# Mutating a minibinder against an Enterobacterales tail fiber protein

Our target was a tail fiber protein from Enterobacterales.

Target sequence: MTIYYSPATGGLYPDGEKYNSLPPDAVEITAELYSELINGQSAGKNITQNGSGLPYLSDPVIDHVADAAVMRSGLRAVADAEIAPLQDAVDLGIATDAETAALTEWKKYRVLLNRVDTSAAPEIEWPTQPGERAS

Starting binder sequence: SEKEIKKAIKALEKRVKKIVDDQKALPENGTFTPEGLEEVKKKIKRAKKIAYKLLFKSVDLPPLASKLVRILRALERVKKKVEKTLADMYQ

A model of the two together, with the target as the first chain:
């Protein structure tokens, strides 16, 4: 089995004999290197090239600030999803007392999330989550 | 529990791998159309919702939270490629 890598596409082409056309910059790699690259990518490593054009794994440039921003965005998405139906119930005048209290807690959480300073990453204290104490 | 979260992350990883594979196969399987691309976007949206819920449960579990951040970044990369292709198709 002949395995190829294309720097231009970033693609790995196992069993290259079965492709009618490979990217023109494709280079042959061993099956051992292919397995190492696949396993490393799954573990979060980057594929880069050495001076010979052969791919190898490198540690990603860990951008703790960018990772914290993704984290904050994801937590905020949860808060938005919880707030929307609660806000609808309040807007329609049919919210229960529990729903009104939950809305306040989720809005407070969202405000605190927006105030998180991601430039302090990786040392960030994430706000206490609503429902941490509730089922 | 942490065990349930780990299991759910593995299921999410399989879902994401299929989305990536489906996106790469679109030119070859005759579904390189606005409808096929919109279907990939829907799958990305669903996977993101699952990832967000797991991330919320994993804030105090840094290795799991880190995996979920990486998954979310991967989904964003695929989404951006699909959105650019759709924009090019509408021109």
């Amino acid at each position: 089995m002949t395995i190829y890598y294309s720097p231009a596409t970033g693609g790995l082409y196992p069993d290259g004999e079965k492709y009618n056309s490979l990217p023109p910059d494709a280079v042959e790699i061993t099956a051992e290197l292919y397995s190492e690259l696949i396993n490393g990518q799954s573990a979060g490593k980057n594929i880069t090239q050495n001076g010979s054009g052969l791919p190898y794994l490198s540690d990603p440039v860990i951008d703790h600030v960018a990772d914290a921003a993704v984290m904050r965005s994801g937590l905020r998405a949860v808060a938005d999803a919880e707030i929307a139906p609660l806000q609808d119930a309040v807007d329609l005048g049919i919210a229960t007392d529990a729903e009104t209290a939950a809305l306040t807690e989720w809005k407070k959480y969202r405000v605190l999330l927006n105030r998180v300073d991601t430039s302090a990453a990786p040392e960030i204290e994430w706000p206490t989550q609503p429902g941490e104490r509730a089922s | 529990s942490e065990k349930e979260i780990k299991k759910a992350i593995k299921a999410l990883e399989k879902r994401v791998k299929k989305i990536v594979d489906d996106q790469k196969a679109l030119p070859e399987n005759g579904t390189f159309t606005p409808e096929g691309l919109e279907e990939v976007k829907k799958k990305i949206k669903r996977a993101k919702k699952i990832a967000y819920k797991l991330l919320f449960k994993s804030v105090d579990l840094p290795p799991l939270a880190s995996k979920l951040v990486r998954i979310l970044r991967a989904l964003e990369r695929v989404k951006k490629k699909v959105e650019k292709t759709l924009a090019d198709m509408y021109q």

Every structure and every verdict on binding here came from computation, with nothing measured in an experiment.

## 1. L55K

Following L55K, the target was predicted to be bound far worse than by the starting design. Leu55, on the binder's second helix, had rested against the target's Met71 and Gly74. With lysine there, the binder could no longer be placed reliably, probably because a charge is costly to bury against such a nonpolar patch. Leucine stayed.

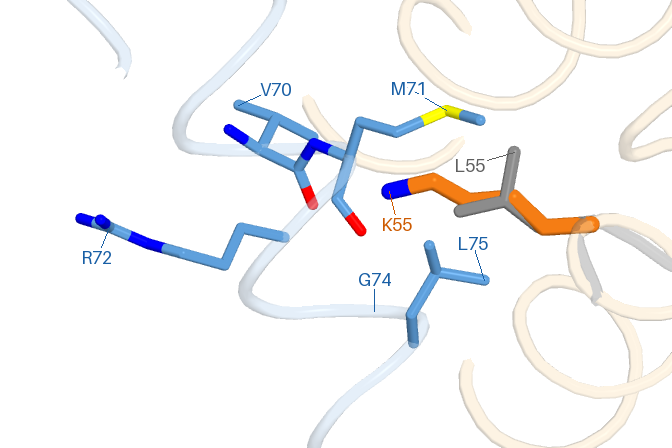
L55K laid onto the earlier pose, with the old side chain gray, the new one orange and target residues, including Met71 and Gly74, blue. Here and below, any dashes link polar atoms that lie close in one sampled model; only those that persist from model to model count as bonds in the text.

## 2. R70F + R73E

R70F + R73E: a worse binder, by prediction, and again one with an uncertain placement. On the binder's third helix, Arg70 had no consistent partner, while Arg73 had formed a salt bridge with target Asp67 and leaned on target Val70. Glutamate would set one negative charge beside another, a plausible cause, although the phenylalanine may have contributed. Neither mutation was kept.

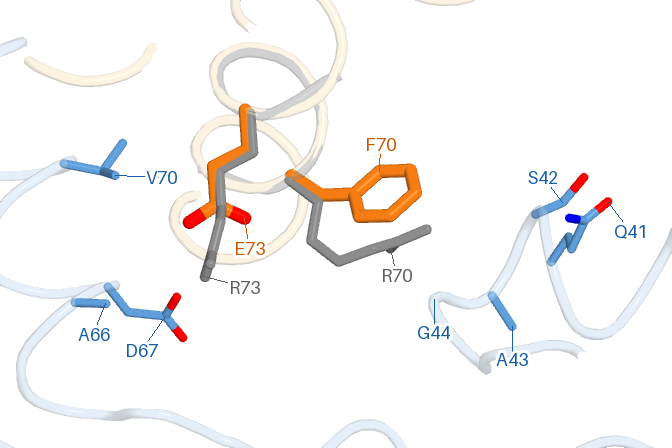
R70F + R73E laid onto the earlier pose, near target Ser42, Asp67 and Val70.

## 3. F56R + A65L

For predicted binding, F56R + A65L was very harmful. Consider how much the binder's Phe56 had been doing: from the second helix it nestled among target Leu75, Val78, Trp106, Tyr109 and Gln129, with a backbone hydrogen bond to the last. Binder Ala65, on the third helix, had only grazed target Met71.

The variant had no dependable pose and was dropped. Arginine presumably suited that largely hydrophobic pocket poorly, though crowding by leucine could not be excluded.

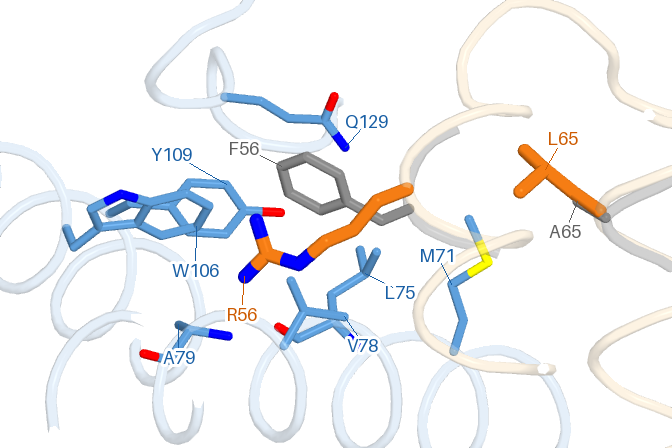
F56R + A65L laid onto the earlier pose, with target Met71, Leu75, Trp106 and Tyr109.

## 4. K81N

Benchmarked against the starting design, K81N ranked higher for predicted binding and became the best design so far. Lys81, on the binder's third helix, had made no lasting contact, and asparagine only brushed target Gly10 and Gln41. But the pose shifted, bringing binder Val20 against target Ile38 and Ser42, and binder Lys24 against that same isoleucine. Removing the long, charged lysine may have let the first helix settle onto the target.

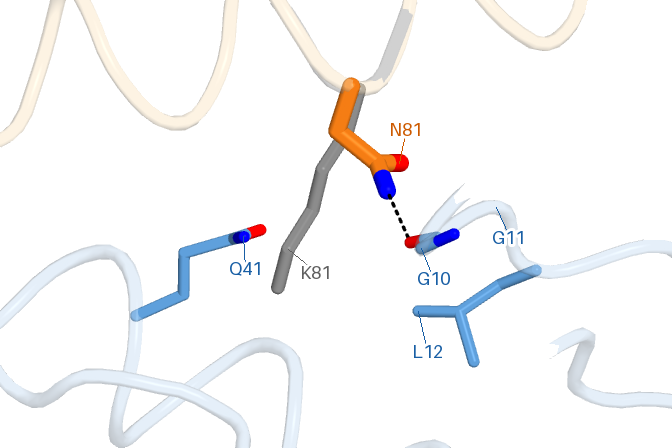
K81N, with the old binder laid onto the new pose, beside target Gly10, Gly11, Leu12 and Gln41.

## 5. F32Y + V59F

Following F32Y + V59F, modelled binding was far worse than for the best design so far, and both loop mutations were discarded. Binder Phe32 had lain against target Pro14 and Tyr19, with a backbone hydrogen bond to Lys18. Tyrosine kept only Pro14 and bonded to the backbone of target Leu12. At binder position 59, phenylalanine retained target Leu75 and Trp126 but traded Met71 for Gln129. The added hydroxyl, the added bulk or both may have spoiled a close fit.

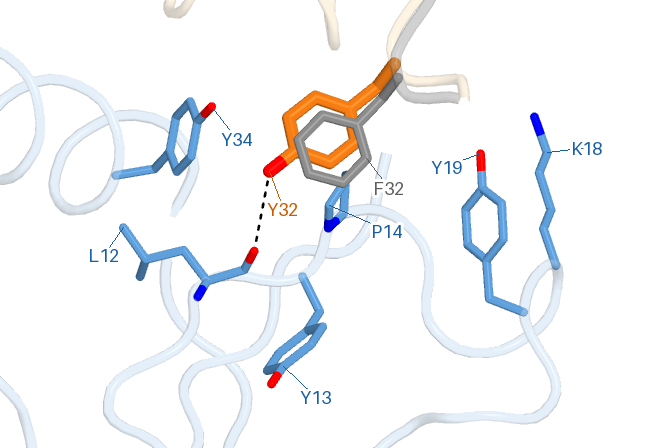
F32Y among target Leu12, Pro14, Lys18 and Tyr19.

## 6. L72E + T85Y

L72E + T85Y: essentially no change in predicted binding, so this third-helix pair was not carried forward. Glutamate at 72 touched target Val70, as leucine had. Tyrosine at 85 preserved threonine's hydrogen bond to the target's Leu12 backbone and its contact with Tyr19, adding packing against Leu12 and Pro14. Notice that extra contacts did not guarantee a better design.

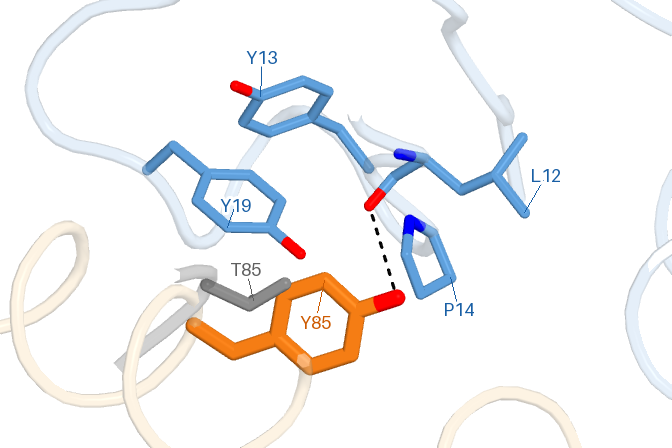
T85Y beside target Leu12, Pro14 and Tyr19.

## 7. D60K + D88Y

For computed binding, D60K + D88Y was beneficial, and both mutations joined K81N. Asp88, on the binder's third helix, had touched and hydrogen-bonded to target Tyr13. Tyrosine gave up that bond but spread across target Tyr13, Leu22 and Pro23. In the binder's loop, Asp60 had lacked a regular partner, whereas lysine just reached target Glu132. Covering nonpolar surface and offering an opposite charge could both have helped, and this step did not separate them.

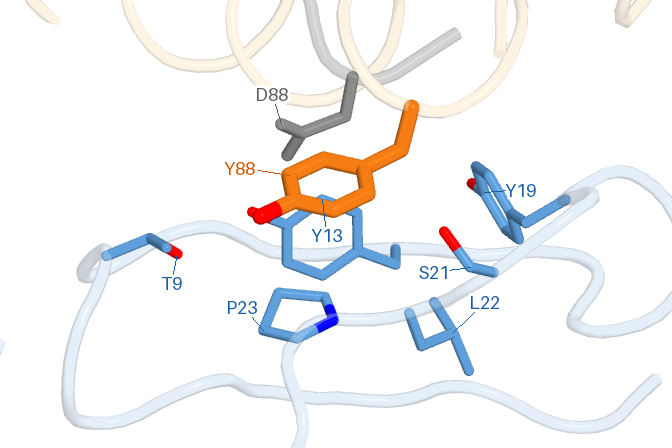
D88Y with target Tyr13, Leu22 and Pro23.

## 8. N81T + Q91S

Benchmarked against the best design so far, N81T + Q91S ranked about equally in the predictions and was set aside. Binder Asn81 by now rested on target Leu12, and threonine did likewise while adding a hydrogen bond to target Gln41. At the binder's tip, Ser91 bonded to target Asn20, where glutamine had bonded to both Asn20 and Ser21. Contacts gained and lost along the first helix may have roughly cancelled.

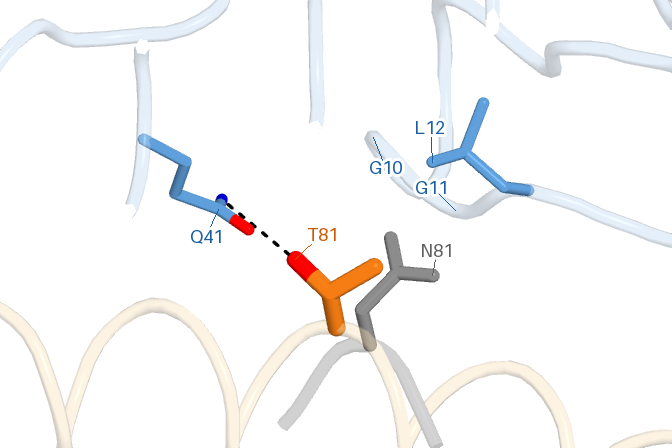
N81T near target Leu12 and Gln41.

## 9. A74K + Y88R

Following A74K + Y88R, the target was expected to be bound worse, so neither was retained. Binder Arg88 still reached target Tyr13 and Pro23, and added Tyr19 and a hydrogen bond to Ser21, but lost Leu22. Earlier in the third helix, Lys74 kept alanine's contact with target Ser42 and bonded to its backbone, while binder Arg77 lost its bond to target Gly44. Perhaps the new polar contacts could not replace an aromatic ring, but either mutation could have been responsible.

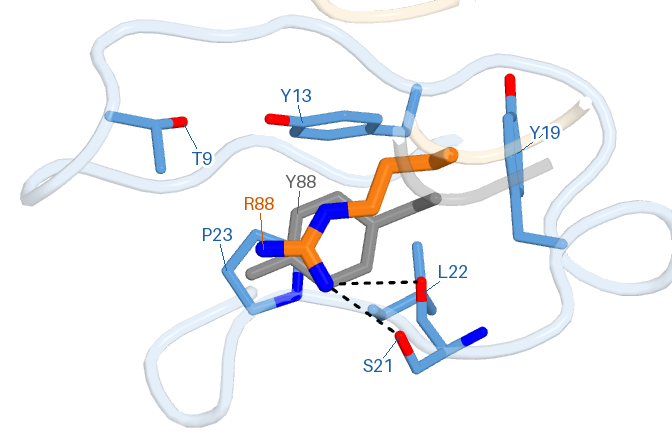
Y88R among target Tyr13, Tyr19, Ser21, Leu22 and Pro23.

## 10. K84A + T85V

K84A + T85V: about the same predicted binding, and the pair was left behind. On the binder's third helix, Lys84 and Thr85 had hydrogen-bonded to the target backbone at Thr9 and Leu12, respectively. Both bonds vanished, but both new side chains met target Tyr13, and valine held on to target Tyr19. Nonpolar packing apparently made up the difference.

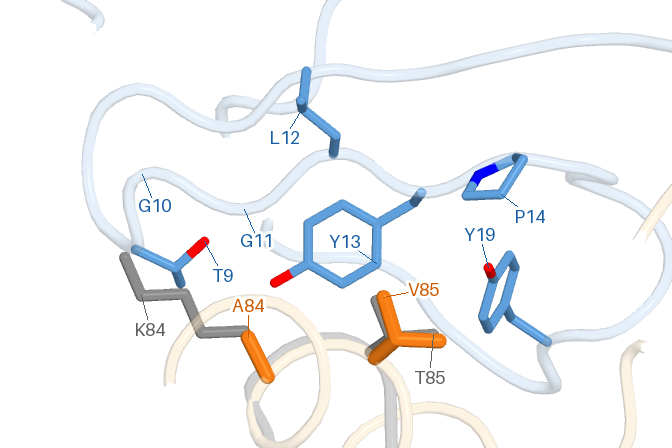
K84A + T85V beside target Thr9, Leu12, Tyr13 and Tyr19.

## 11. Y52F + L72F

For modelled binding, Y52F + L72F was of little consequence, and it was not adopted. On the binder's second helix, Phe52 covered target Gly74 and Ala77 as tyrosine had, and added Ser73, suggesting that the hydroxyl was dispensable. Binder Phe72 simply took over leucine's contact with target Val70.

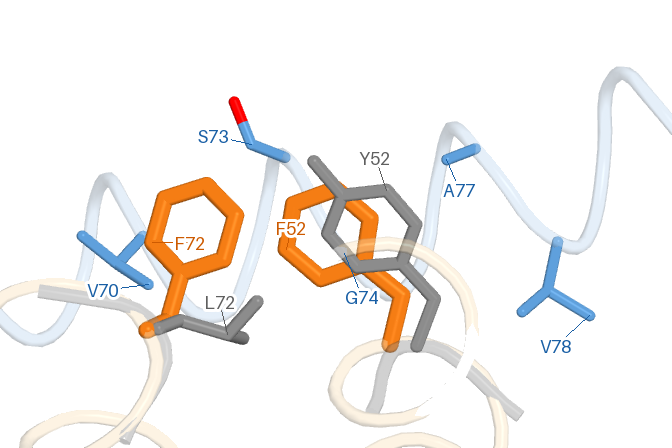
Y52F + L72F with target Val70, Ser73, Gly74 and Ala77.

## 12. L72F + R77N

Set against the best design so far, L72F + R77N ranked lower for predicted binding and was dropped. Binder Phe72 again met target Val70. On the third helix, Asn77 still touched target Gln41 but lacked arginine's hydrogen bond to the Gly44 backbone, and binder Thr85 lost its bond to target Leu12. Since L72F had been tolerated in step 11, suspicion fell on the shorter reach of asparagine, though R77N was never tested alone.

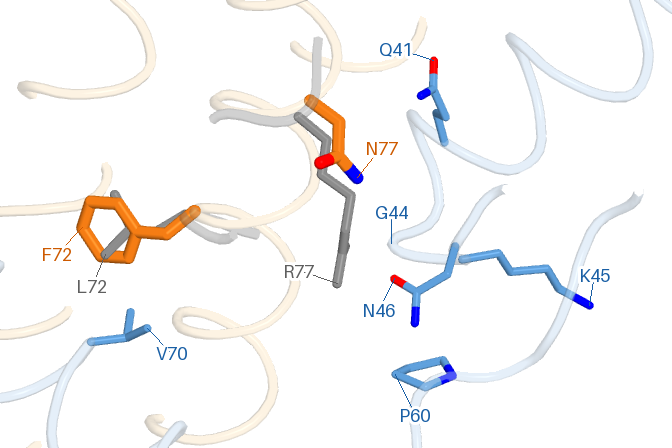
L72F + R77N near target Gln41, Gly44 and Val70.

## 13. R73K

Following R73K, the target was predicted to be bound about as well as before, and arginine stayed. Lysine reproduced both the salt bridge with target Asp67 and the contact with target Val70. Taken with step 2, this suggested that a positive charge mattered more here than which residue supplied it.

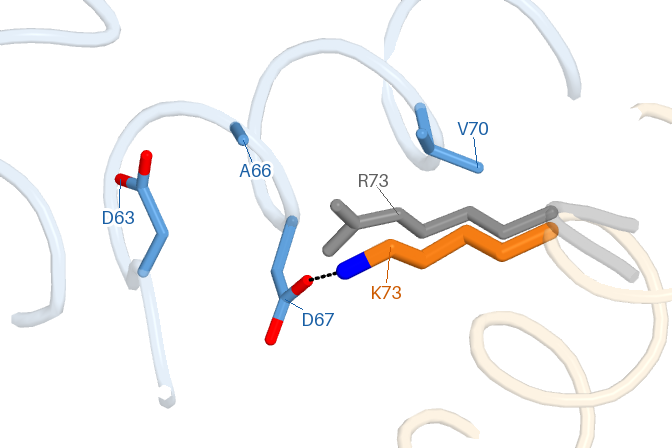
R73K beside target Asp67 and Val70.

## 14. V20G + V78M

V20G + V78M: a better predicted binder, and the new best design so far. On the binder's first helix, Val20 had pressed against target Ile38 and Ser42, which glycine hardly reached. On its third helix, Val78 had touched target Ser42, and methionine extended to Gln41 as well. Binder Val16 also met that serine, while binder Ala74 left it. One side chain shrinking as another lengthened may have improved the fit, but the credit belonged to the pair.

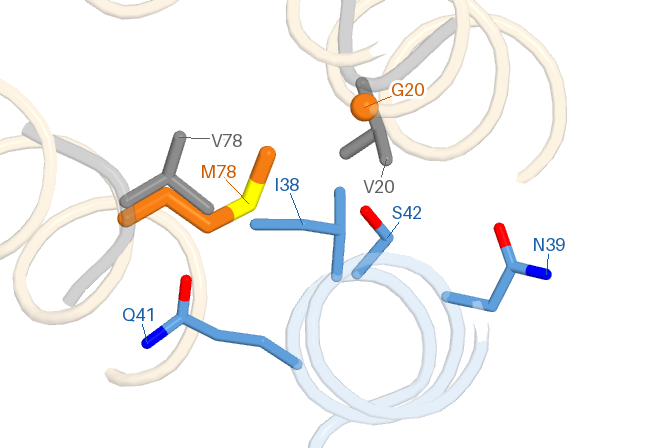
V20G + V78M around target Ile38, Gln41 and Ser42.

## 15. N81I

For predicted binding, N81I made little difference, so asparagine remained. Binder Asn81 now only skimmed the target around Leu12 and Gln41, whereas isoleucine sat against Leu12, and some first-helix contacts were exchanged. With threonine also tolerated, position 81 seemed to accept various uncharged side chains shorter than lysine.

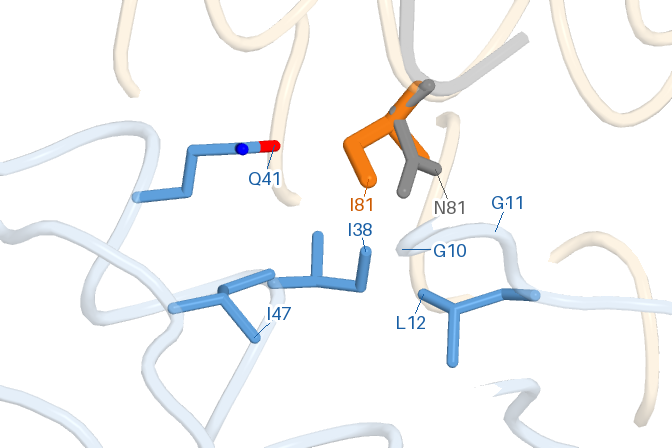
N81I among target Leu12, Ile38 and Gln41.

## 16. L55F + R73K

Benchmarked against the best design so far, L55F + R73K ranked far lower for computed binding and was rejected. Binder Lys73 kept the salt bridge to target Asp67, and R73K alone had been neutral in step 13, which pointed to L55F. Where leucine had touched target Met71, phenylalanine also reached Leu75 and Trp126. Meanwhile, binder Phe56 lost target Trp106 and Tyr109, and binder Tyr52 lost target Ala77. The larger ring probably pried its neighbors out of place.

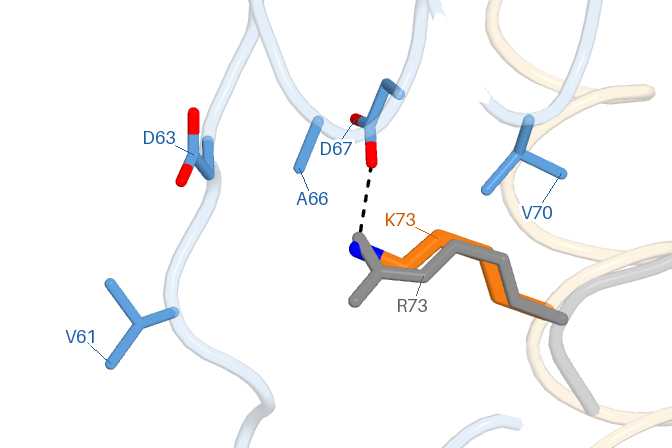
R73K with target Asp63, Ala66, Asp67 and Val70.

## What this target wanted

The best design overall carried V20G + D60K + V78M + K81N + D88Y. It was predicted to bind far better than the start, with a confidently modelled interface.

Final binder sequence: SEKEIKKAIKALEKRVKKIGDDQKALPENGTFTPEGLEEVKKKIKRAKKIAYKLLFKSVKLPPLASKLVRILRALERMKKNVEKTLAYMYQ

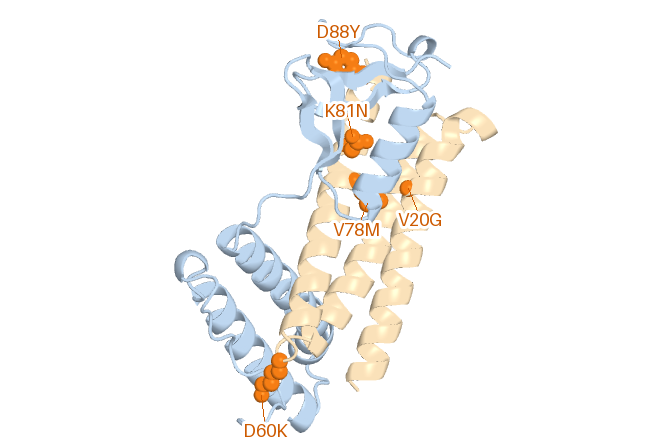
The final complex, with the target pale blue, the binder pale orange and side chains that differ from the start as orange spheres.

So what did the predictions favor? First, closely fitted hydrophobic residues, the binder's Leu55, Phe56 and Val59, against the target surface around Met71, Leu75 and Trp106. Beside them, they favored positive charges at binder positions 73 and, less certainly, 60, which ended in salt bridges with target Asp67 and Glu132.

Second, they favored aromatic rings, binder Phe32 and Tyr88, over the target's stretch from Tyr13 to Pro23. Near target Gln41 to Gly44, the preferred binder had a long Arg77, Gly20 paired with Met78, and a modest, uncharged residue at 81. Binder positions 52, 72, 84 and 85 were more forgiving.

Finally, bearing in mind that most mutations came in pairs, the predictions argued against giving the binder a positive charge at 55, 56, 81 or 88, a negative one at 73, a hydroxyl on the ring at 32, or extra bulk at 55 or 59.